Mutations in a minibinder against a Streptomyces OmpR/PhoB-type domain

A tryptophan, the only one in the target, lay beside a largely helical, arginine-rich binding surface. The target was an OmpR/PhoB-type domain-containing protein from Streptomyces, possibly represented by a single domain, and the binder was a 69-residue minibinder. All structures and binding outcomes here were computed, and none was measured.

Target sequence: MSTGTAALRLVRLPVAAGAAGEGVHVDRERRTVHVDGTELDVTYLEFELLAHFVERPHRVHTREQLVARVWGYGQHVGDGRTVDVHVARLRRKLGPRHRSRIVTVRRVGYKYVP

Starting binder sequence: QPNSEEDEIDERFEELAEEALDIFDAIKRRAKKKKKKKSKKERDREENEMLDQLAIPIAKKLKEELKNQ

Backbone model:
């Protein structure tokens, strides 16, 4: 059993660069979200909403676009304000360091600033 | 401009949503103490449905506040 090998494996983790683990990271293949290196417990819908934002930085999304793209058919029959509640919930899960990455664009919707 | 009146509607909705989410999360935390054998998929669906339902009373309360101006 090699002690040196174990130490090298710790250094080889992507987060071994320390700063590389900071921020919000979405992995569509694994369907995981990591915030500052810690995996976040998200619902399927929260995952899709956050992934949609992270993949399209700086782009302004209307509430209607988010309903259509994230909720899909049938789920957008109700009030468009449903998006606002889910964004608020997602912001809570991102935590105080990263909640400001999801930016409210007044009277239009939301954008994401990495 | 720190307090534009043009921003009041979205900011007020967010405030009301935060208050509702405080209650929602407390209820969820108490439900976790009970023995639950539902799958994650089923729990996520129920959670999303409850969050969708929260938007209704929040929007109603905001509309009432705007009428009182």
């Amino acid at each position: 059993m090699s002690t040196g090998t174990a130490a090298l494996r710790l250094v080889r983790l992507p987060v071994a660069a320390g700063a590389a683990g900071e921020g919000v990271h979405v992995d569509r293949e694994r369907r995981t979200v990591h915030v500052d290196g810690t995996e976040l417990d998200v619902t399927y819908l929260e995952f899709e909403l956050l992934a949609h934002f992270v993949e399209r930085p700086h782009r302004v999304h209307t509430r209607e676009q988010l309903v259509a793209r994230v909720w899909g058919y049938g789920q957008h029959v109700g009030d468009g304000r449903t998006v606002d509640v889910h964004v608020a919930r997602l912001r809570r899960k991102l935590g105080p360091r990263h909640r400001s990455r999801i930016v409210t664009v007044r009277r239009v919707g939301y954008k994401y600033v990495p | 401009q720190p307090n534009s009146e043009e921003d009041e509607i979205d900011e007020r909705f967010e405030e009301l949503a935060e208050e509702a989410l405080d209650i929602f999360d407390a209820i969820k935390r108490r439900a976790k103490k009970k023995k639950k054998k539902k799958s994650k998929k089923e729990r996520d669906r129920e959670e999303n449905e409850m969050l969708d339902q929260l938007a209704i009373p929040i929007a109603k309360k905001l509309k009432e506040e705007l009428k009182n101006q």

In the starting model, the binder's first helix faced target Arg81, Arg89, Arg92 and Arg106, while its second ran past Thr43, Thr82 and His86. Each variant was made from the current lead, initially the starting design, and compared with it. All mutations were in the binder.

In the K36S variant, the predicted interaction with the target was strengthened. Neither lysine nor serine at this loop position made steady target contact, so local contacts did not explain the gain. Elsewhere, binder Asp52 gained hydrogen bonds to target Trp71 and Thr82, while binder Asp10 lost its salt bridge to Arg63. This variant became the current lead.

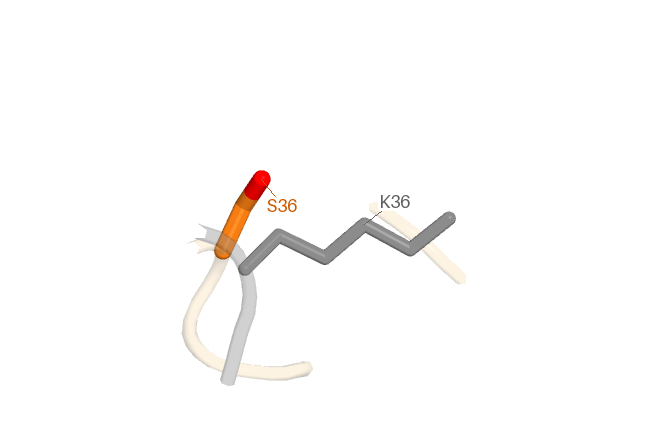
K36S, with no target residue near enough to draw; close-ups show the old side chain in gray, the new in orange and target residues in blue. Dashes in these pictures mark polar contacts in a single prediction; a bond that most other predictions lack is treated as absent in the text.

Here D52A sharply lowered predicted binding. Asp52, on the second helix, had hydrogen-bonded to target Trp71 and His86 and, through backbone, to Thr82. Alanine only grazed Thr82 and His86, suggesting that the carboxylate's polar contacts mattered.

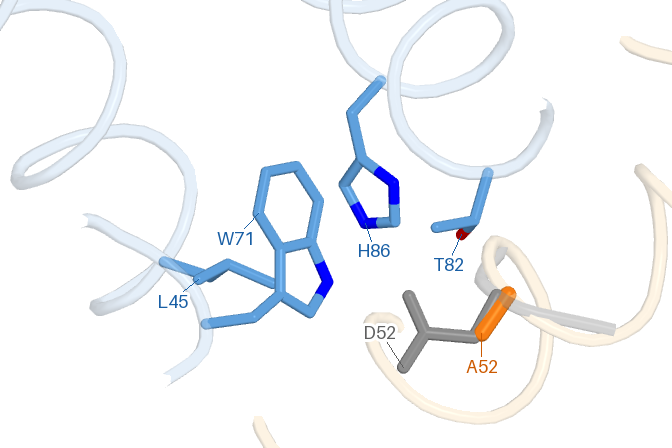
D52A with target Leu45, Trp71, Thr82 and His86.

Due to N3Q and D52H together, the modelled interaction was severely undermined. Gln3, near the binder's N-terminus, brushed target Arg107. His52 lay against Val77 and hydrogen-bonded to Thr82, but lost the bonds to Trp71 and His86. That loss echoed D52A, although neither mutation was tested alone.

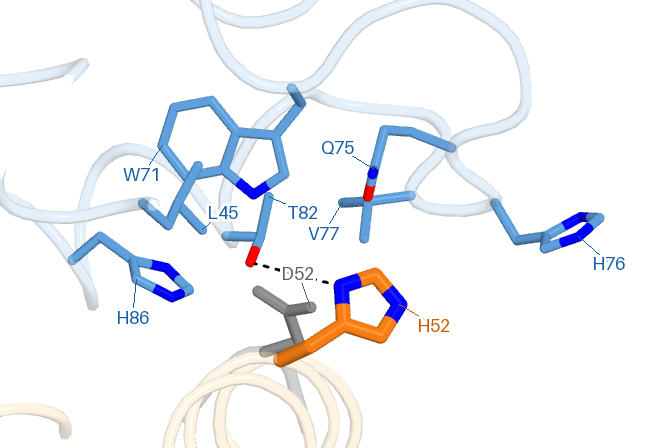
D52H with target Trp71, Val77, Thr82 and His86.

In the D52V variant, the predicted interaction was greatly weakened. Valine kept contact with target Thr82 but formed none of the aspartate's hydrogen bonds. Nonpolar bulk apparently could not replace them, and Asp52 was retained.

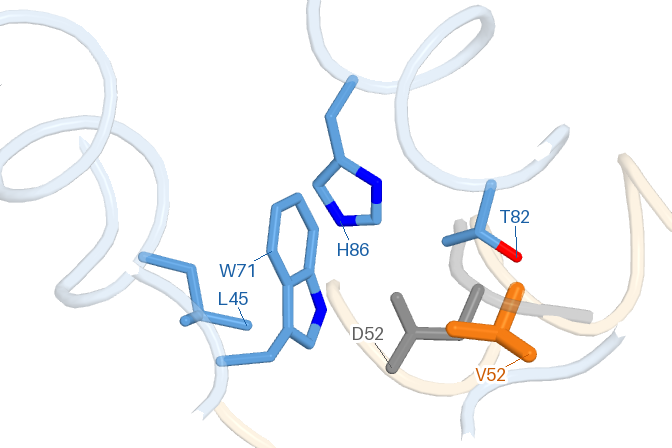
D52V with target Leu45, Trp71, Thr82 and His86.

Here N48E raised predicted binding. Asn48, on the second helix, had hydrogen-bonded to target Thr43 and touched Leu45 and His86. Glutamate gave up His86, kept the Thr43 bond and added hydrogen bonds to the backbone of Tyr44 and Leu45. A carboxylate is well suited to exposed backbone amides at the start of a helix, which probably explained the gain. The mutation joined the current lead.

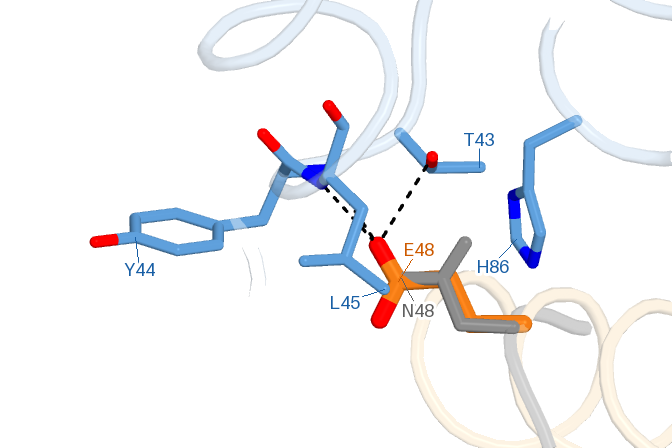
N48E with target Thr43, Tyr44, Leu45 and His86.

With N3W, the computed interaction was essentially undisturbed. In the current lead, Asn3 touched target Arg107 and made a backbone hydrogen bond to it, whereas tryptophan found no steady partner. A new salt bridge from binder Glu11 to Arg106 may have compensated. The mutation was not kept.

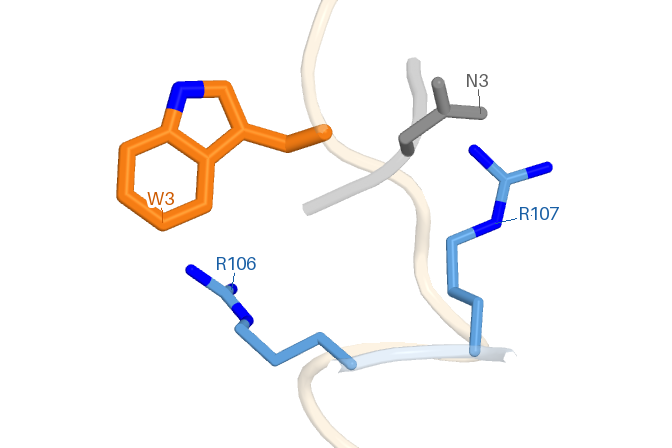
N3W with target Arg106 and Arg107.

In the E47R variant, the predicted interaction was greatly weakened, and the binder could not be placed reliably. Glu47, on the second helix, had rested against target Thr43 and formed a salt bridge with Arg89, despite the nearby negative charge of Glu46. Reversing its charge plausibly turned attraction to Arg89 into repulsion, but the new contacts were unknown.

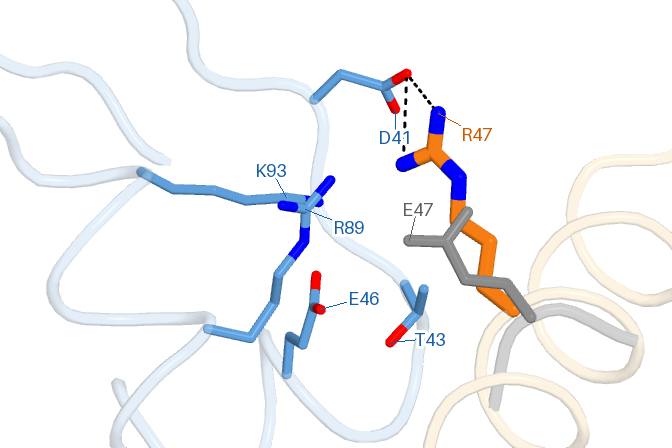
E47R with target Thr43, Glu46, Arg89 and Lys93.

Here E6Q and F13H, both on the first helix, together sharply lowered predicted binding. Gln6 stayed against target Arg107 but lost the glutamate's salt bridge. Phe13 had covered Arg81, Asp84 and Val85; histidine kept the first two and hydrogen-bonded to Asp84, but left Val85. Lost charge, lost nonpolar contact or both could have been responsible.

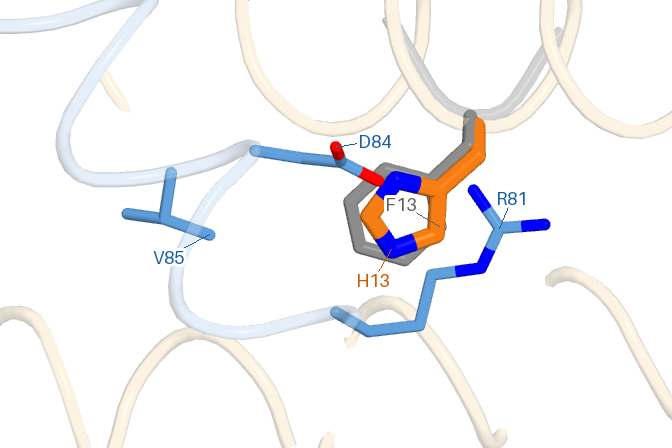
F13H with target Arg81, Asp84 and Val85.

With K40R, the modelled interaction was undisturbed. Both side chains, on the second helix, formed a salt bridge with target Asp41 and a hydrogen bond to the Val42 backbone. Either positive group seemed adequate, and lysine stayed.

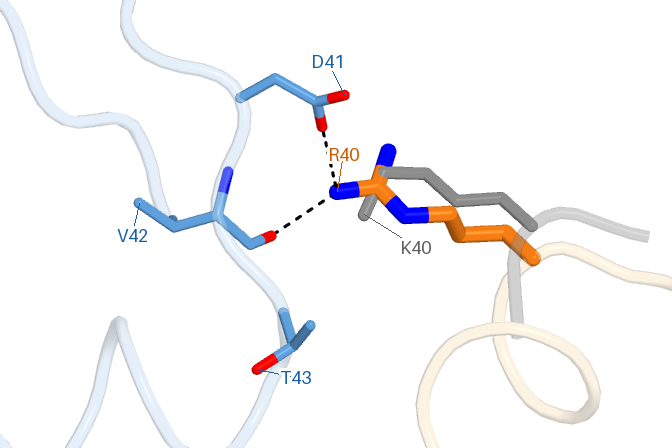
K40R with target Asp41, Val42 and Thr43.

In the D52K variant, the predicted interaction was weakened. In the current lead, Asp52 touched target Thr82 and hydrogen-bonded to His86, while lysine merely skimmed these residues, His76 and Val77. Every replacement tried here had lost the His86 bond, pointing to a need for a short hydrogen-bond acceptor.

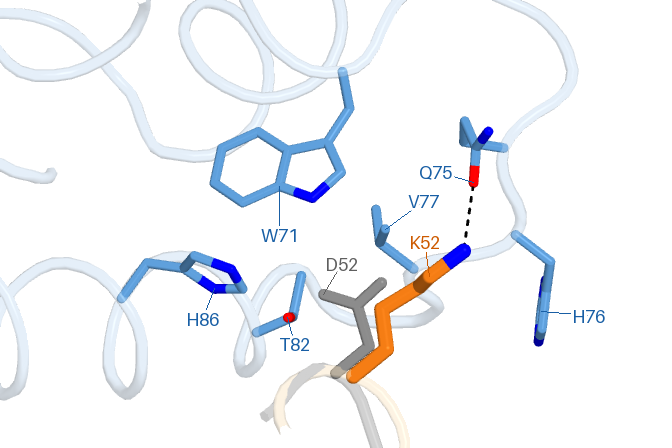
D52K with target His76, Val77, Thr82 and His86.

Here L21W lowered predicted binding by a large margin. Leu21, on the first helix, had nestled among target Ala88, Arg89 and Arg92. Tryptophan kept these neighbours and added contact with Val85, including a hydrogen bond to its backbone. However, binder Asp25 no longer lay against Arg89, nor Asp52 against Thr82, suggesting that the large ring disturbed the fit of both helices.

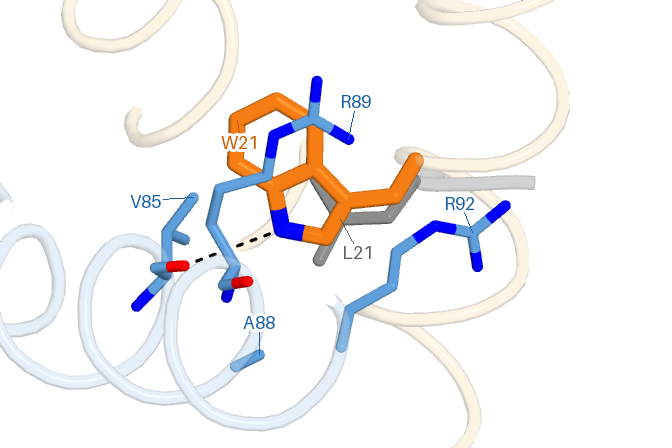
L21W with target Val85, Ala88, Arg89 and Arg92.

With N3Y, the computed interaction was little changed. Like tryptophan, tyrosine lost the contact with target Arg107, while binder Glu11 paired with Arg106. An aromatic ring appeared to offer nothing here, and the current lead stood.

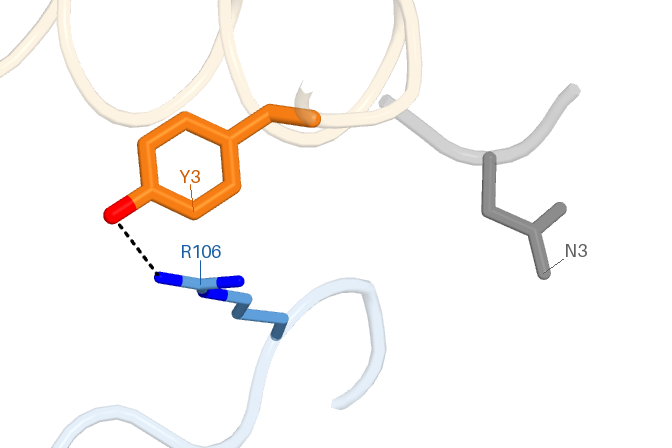
N3Y with target Arg106, the old binder overlaid on the new pose.

In the R30K variant, the predicted interaction was preserved. Neither residue at this first-helix position made steady target contact, consistent with a neutral exchange. It was not carried forward.

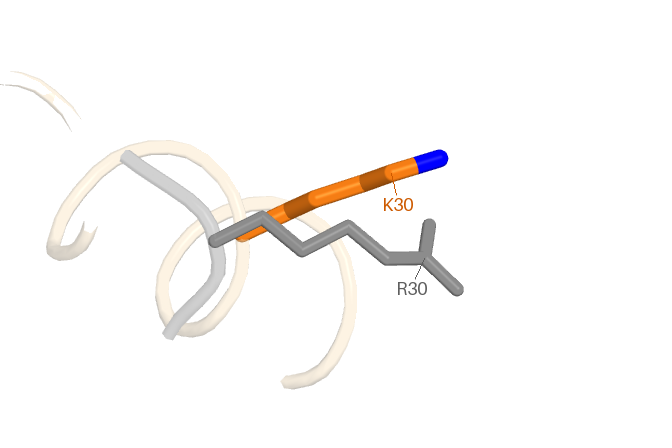
R30K, with no target residue near enough to draw.

Here E14L and E47Y together lowered predicted binding. Position 14, on the first helix, traded a salt bridge with target Arg106 for contact with Asp84. Tyr47 still met Thr43 and both touched and hydrogen-bonded to Arg89, but without a salt bridge, and binder Phe24 and Asp25 no longer lay against that arginine. Removing acids from this basic surface probably cost more than the new contacts returned, though the two effects were not separated.

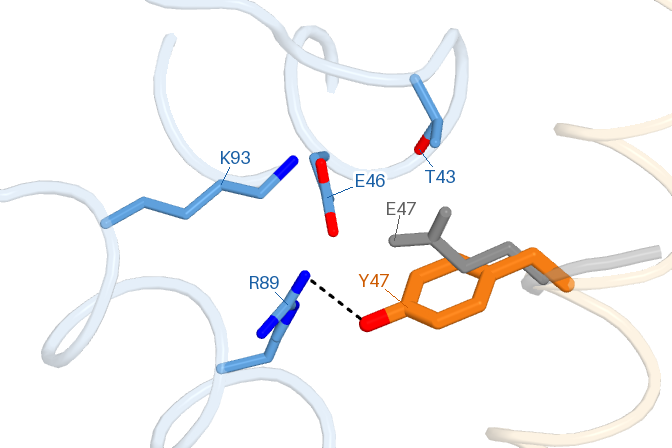
E47Y with target Thr43, Glu46, Arg89 and Lys93.

Due to K28I, the modelled interaction was reinforced. Lys28, on the first helix, had no steady contact in the current lead, but had approached target Arg89 in the starting design and several variants. Isoleucine touched Arg89 only lightly, so relief of charge repulsion was a plausible cause. Elsewhere, binder Glu14 gained a salt bridge to Arg91 and Glu18 settled against Arg92, while bonds to Arg107 were lost. This variant became the current lead.

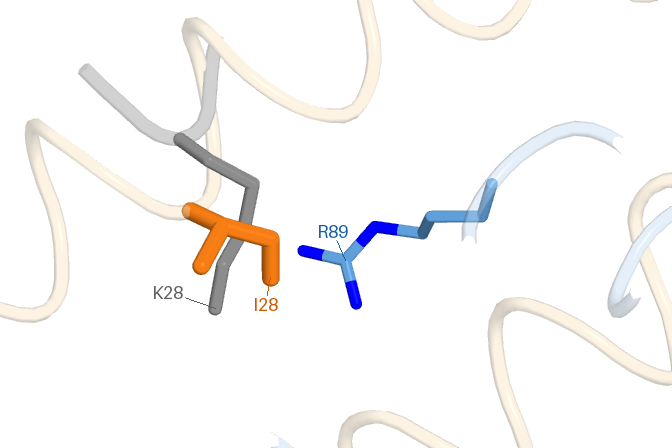
K28I with target Arg89.

In the D25N variant, the predicted interaction was weakened. Asp25, on the first helix, had formed salt bridges with target Arg89 and Arg92, whereas asparagine offered only a hydrogen bond to Arg89. Because the two side chains are similar in shape, the loss was probably one of charge.

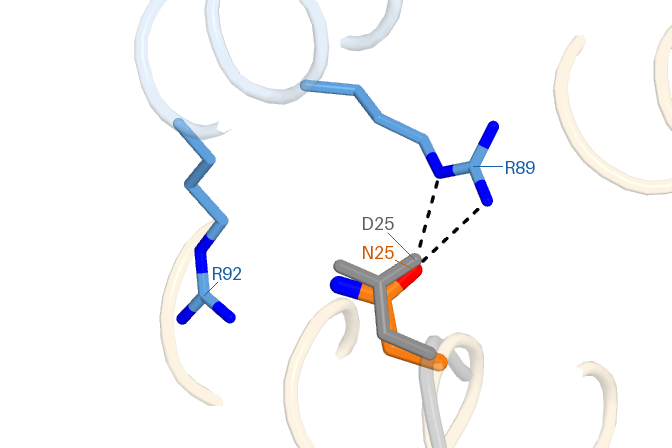
D25N with target Arg89 and Arg92.

Here N3K and A59N together raised predicted binding. Position 3 exchanged a hydrogen bond to target Arg107 for a glancing contact with Arg106. On the second helix, where Ala59 had no steady partner, asparagine hydrogen-bonded to target Asp79. Binder Ala55 also reached Asp79, and Leu51 gained contact with Val85. The interface thus extended along a target loop, but neither mutation could be credited alone. Both entered the current lead.

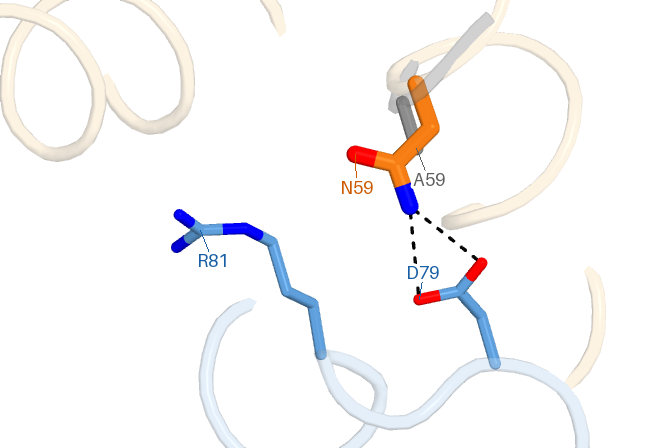
A59N with target Asp79 and Arg81.

Due to D44R and L51N, both on the second helix, the modelled interaction was severely undermined. Arg44 formed a salt bridge with target Asp41 but gave up the aspartate's contact with Thr43 and its hydrogen bond to the Tyr44 backbone. Leu51 had lain across Val85, His86 and Arg89; asparagine kept only His86 and hydrogen-bonded to Glu46. The new polar bonds apparently did not repay these losses, and the pair was not adopted.

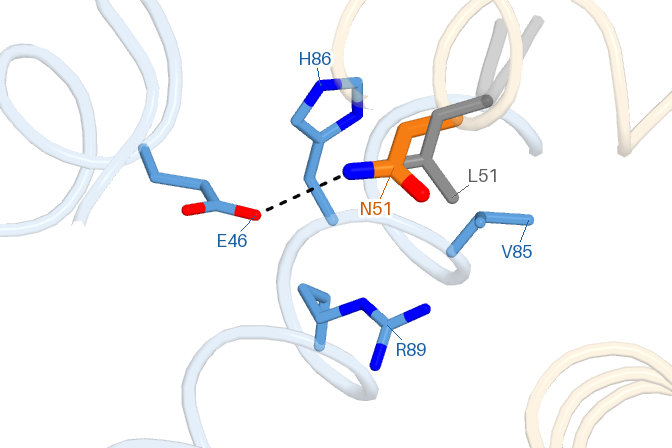
L51N with target Glu46, Val85, His86 and Arg89.

The best design overall carried N3K, K28I, K36S, N48E and A59N. Its predicted binding was far better than that of the starting design, and its interface was modelled with confidence.

Final binder sequence: QPKSEEDEIDERFEELAEEALDIFDAIIRRAKKKKSKKSKKERDREEEEMLDQLAIPINKKLKEELKNQ

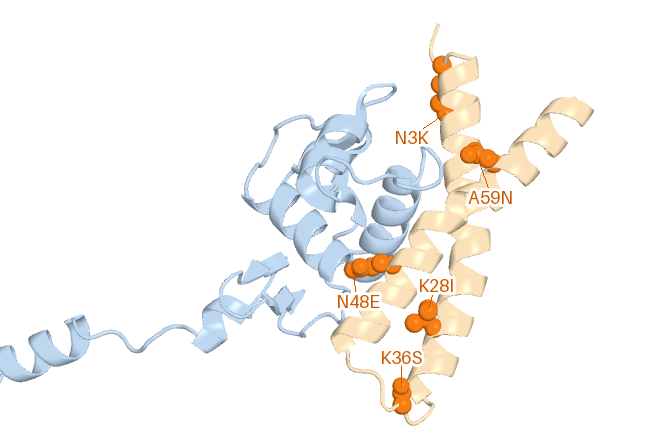
The final complex, with the target in pale blue, the binder in pale orange and side chains that differ from the start as orange spheres.

The predictions favored acidic side chains arranged around a compact nonpolar core. The clearest preferences were for binder Asp52 beside target His86 and Trp71, Glu48 at the backbone of Tyr44 and Leu45, Asp25 between Arg89 and Arg92, and Glu47 facing Arg89. In the core, leucine suited position 21 against Ala88 and the neighbouring arginines. Phe13 and Leu51 covered target Val85, and binder Asp44 and Asn59 added hydrogen bonds, though these four were tested only in pairs of mutations. Either lysine or arginine served at position 40, opposite target Asp41, and positions 3 and 30 tolerated change. The predictions argued against replacing Asp52, neutralizing Asp25, placing a bulky ring at position 21, or bringing positive charge toward target Arg89 from positions 28 and 47.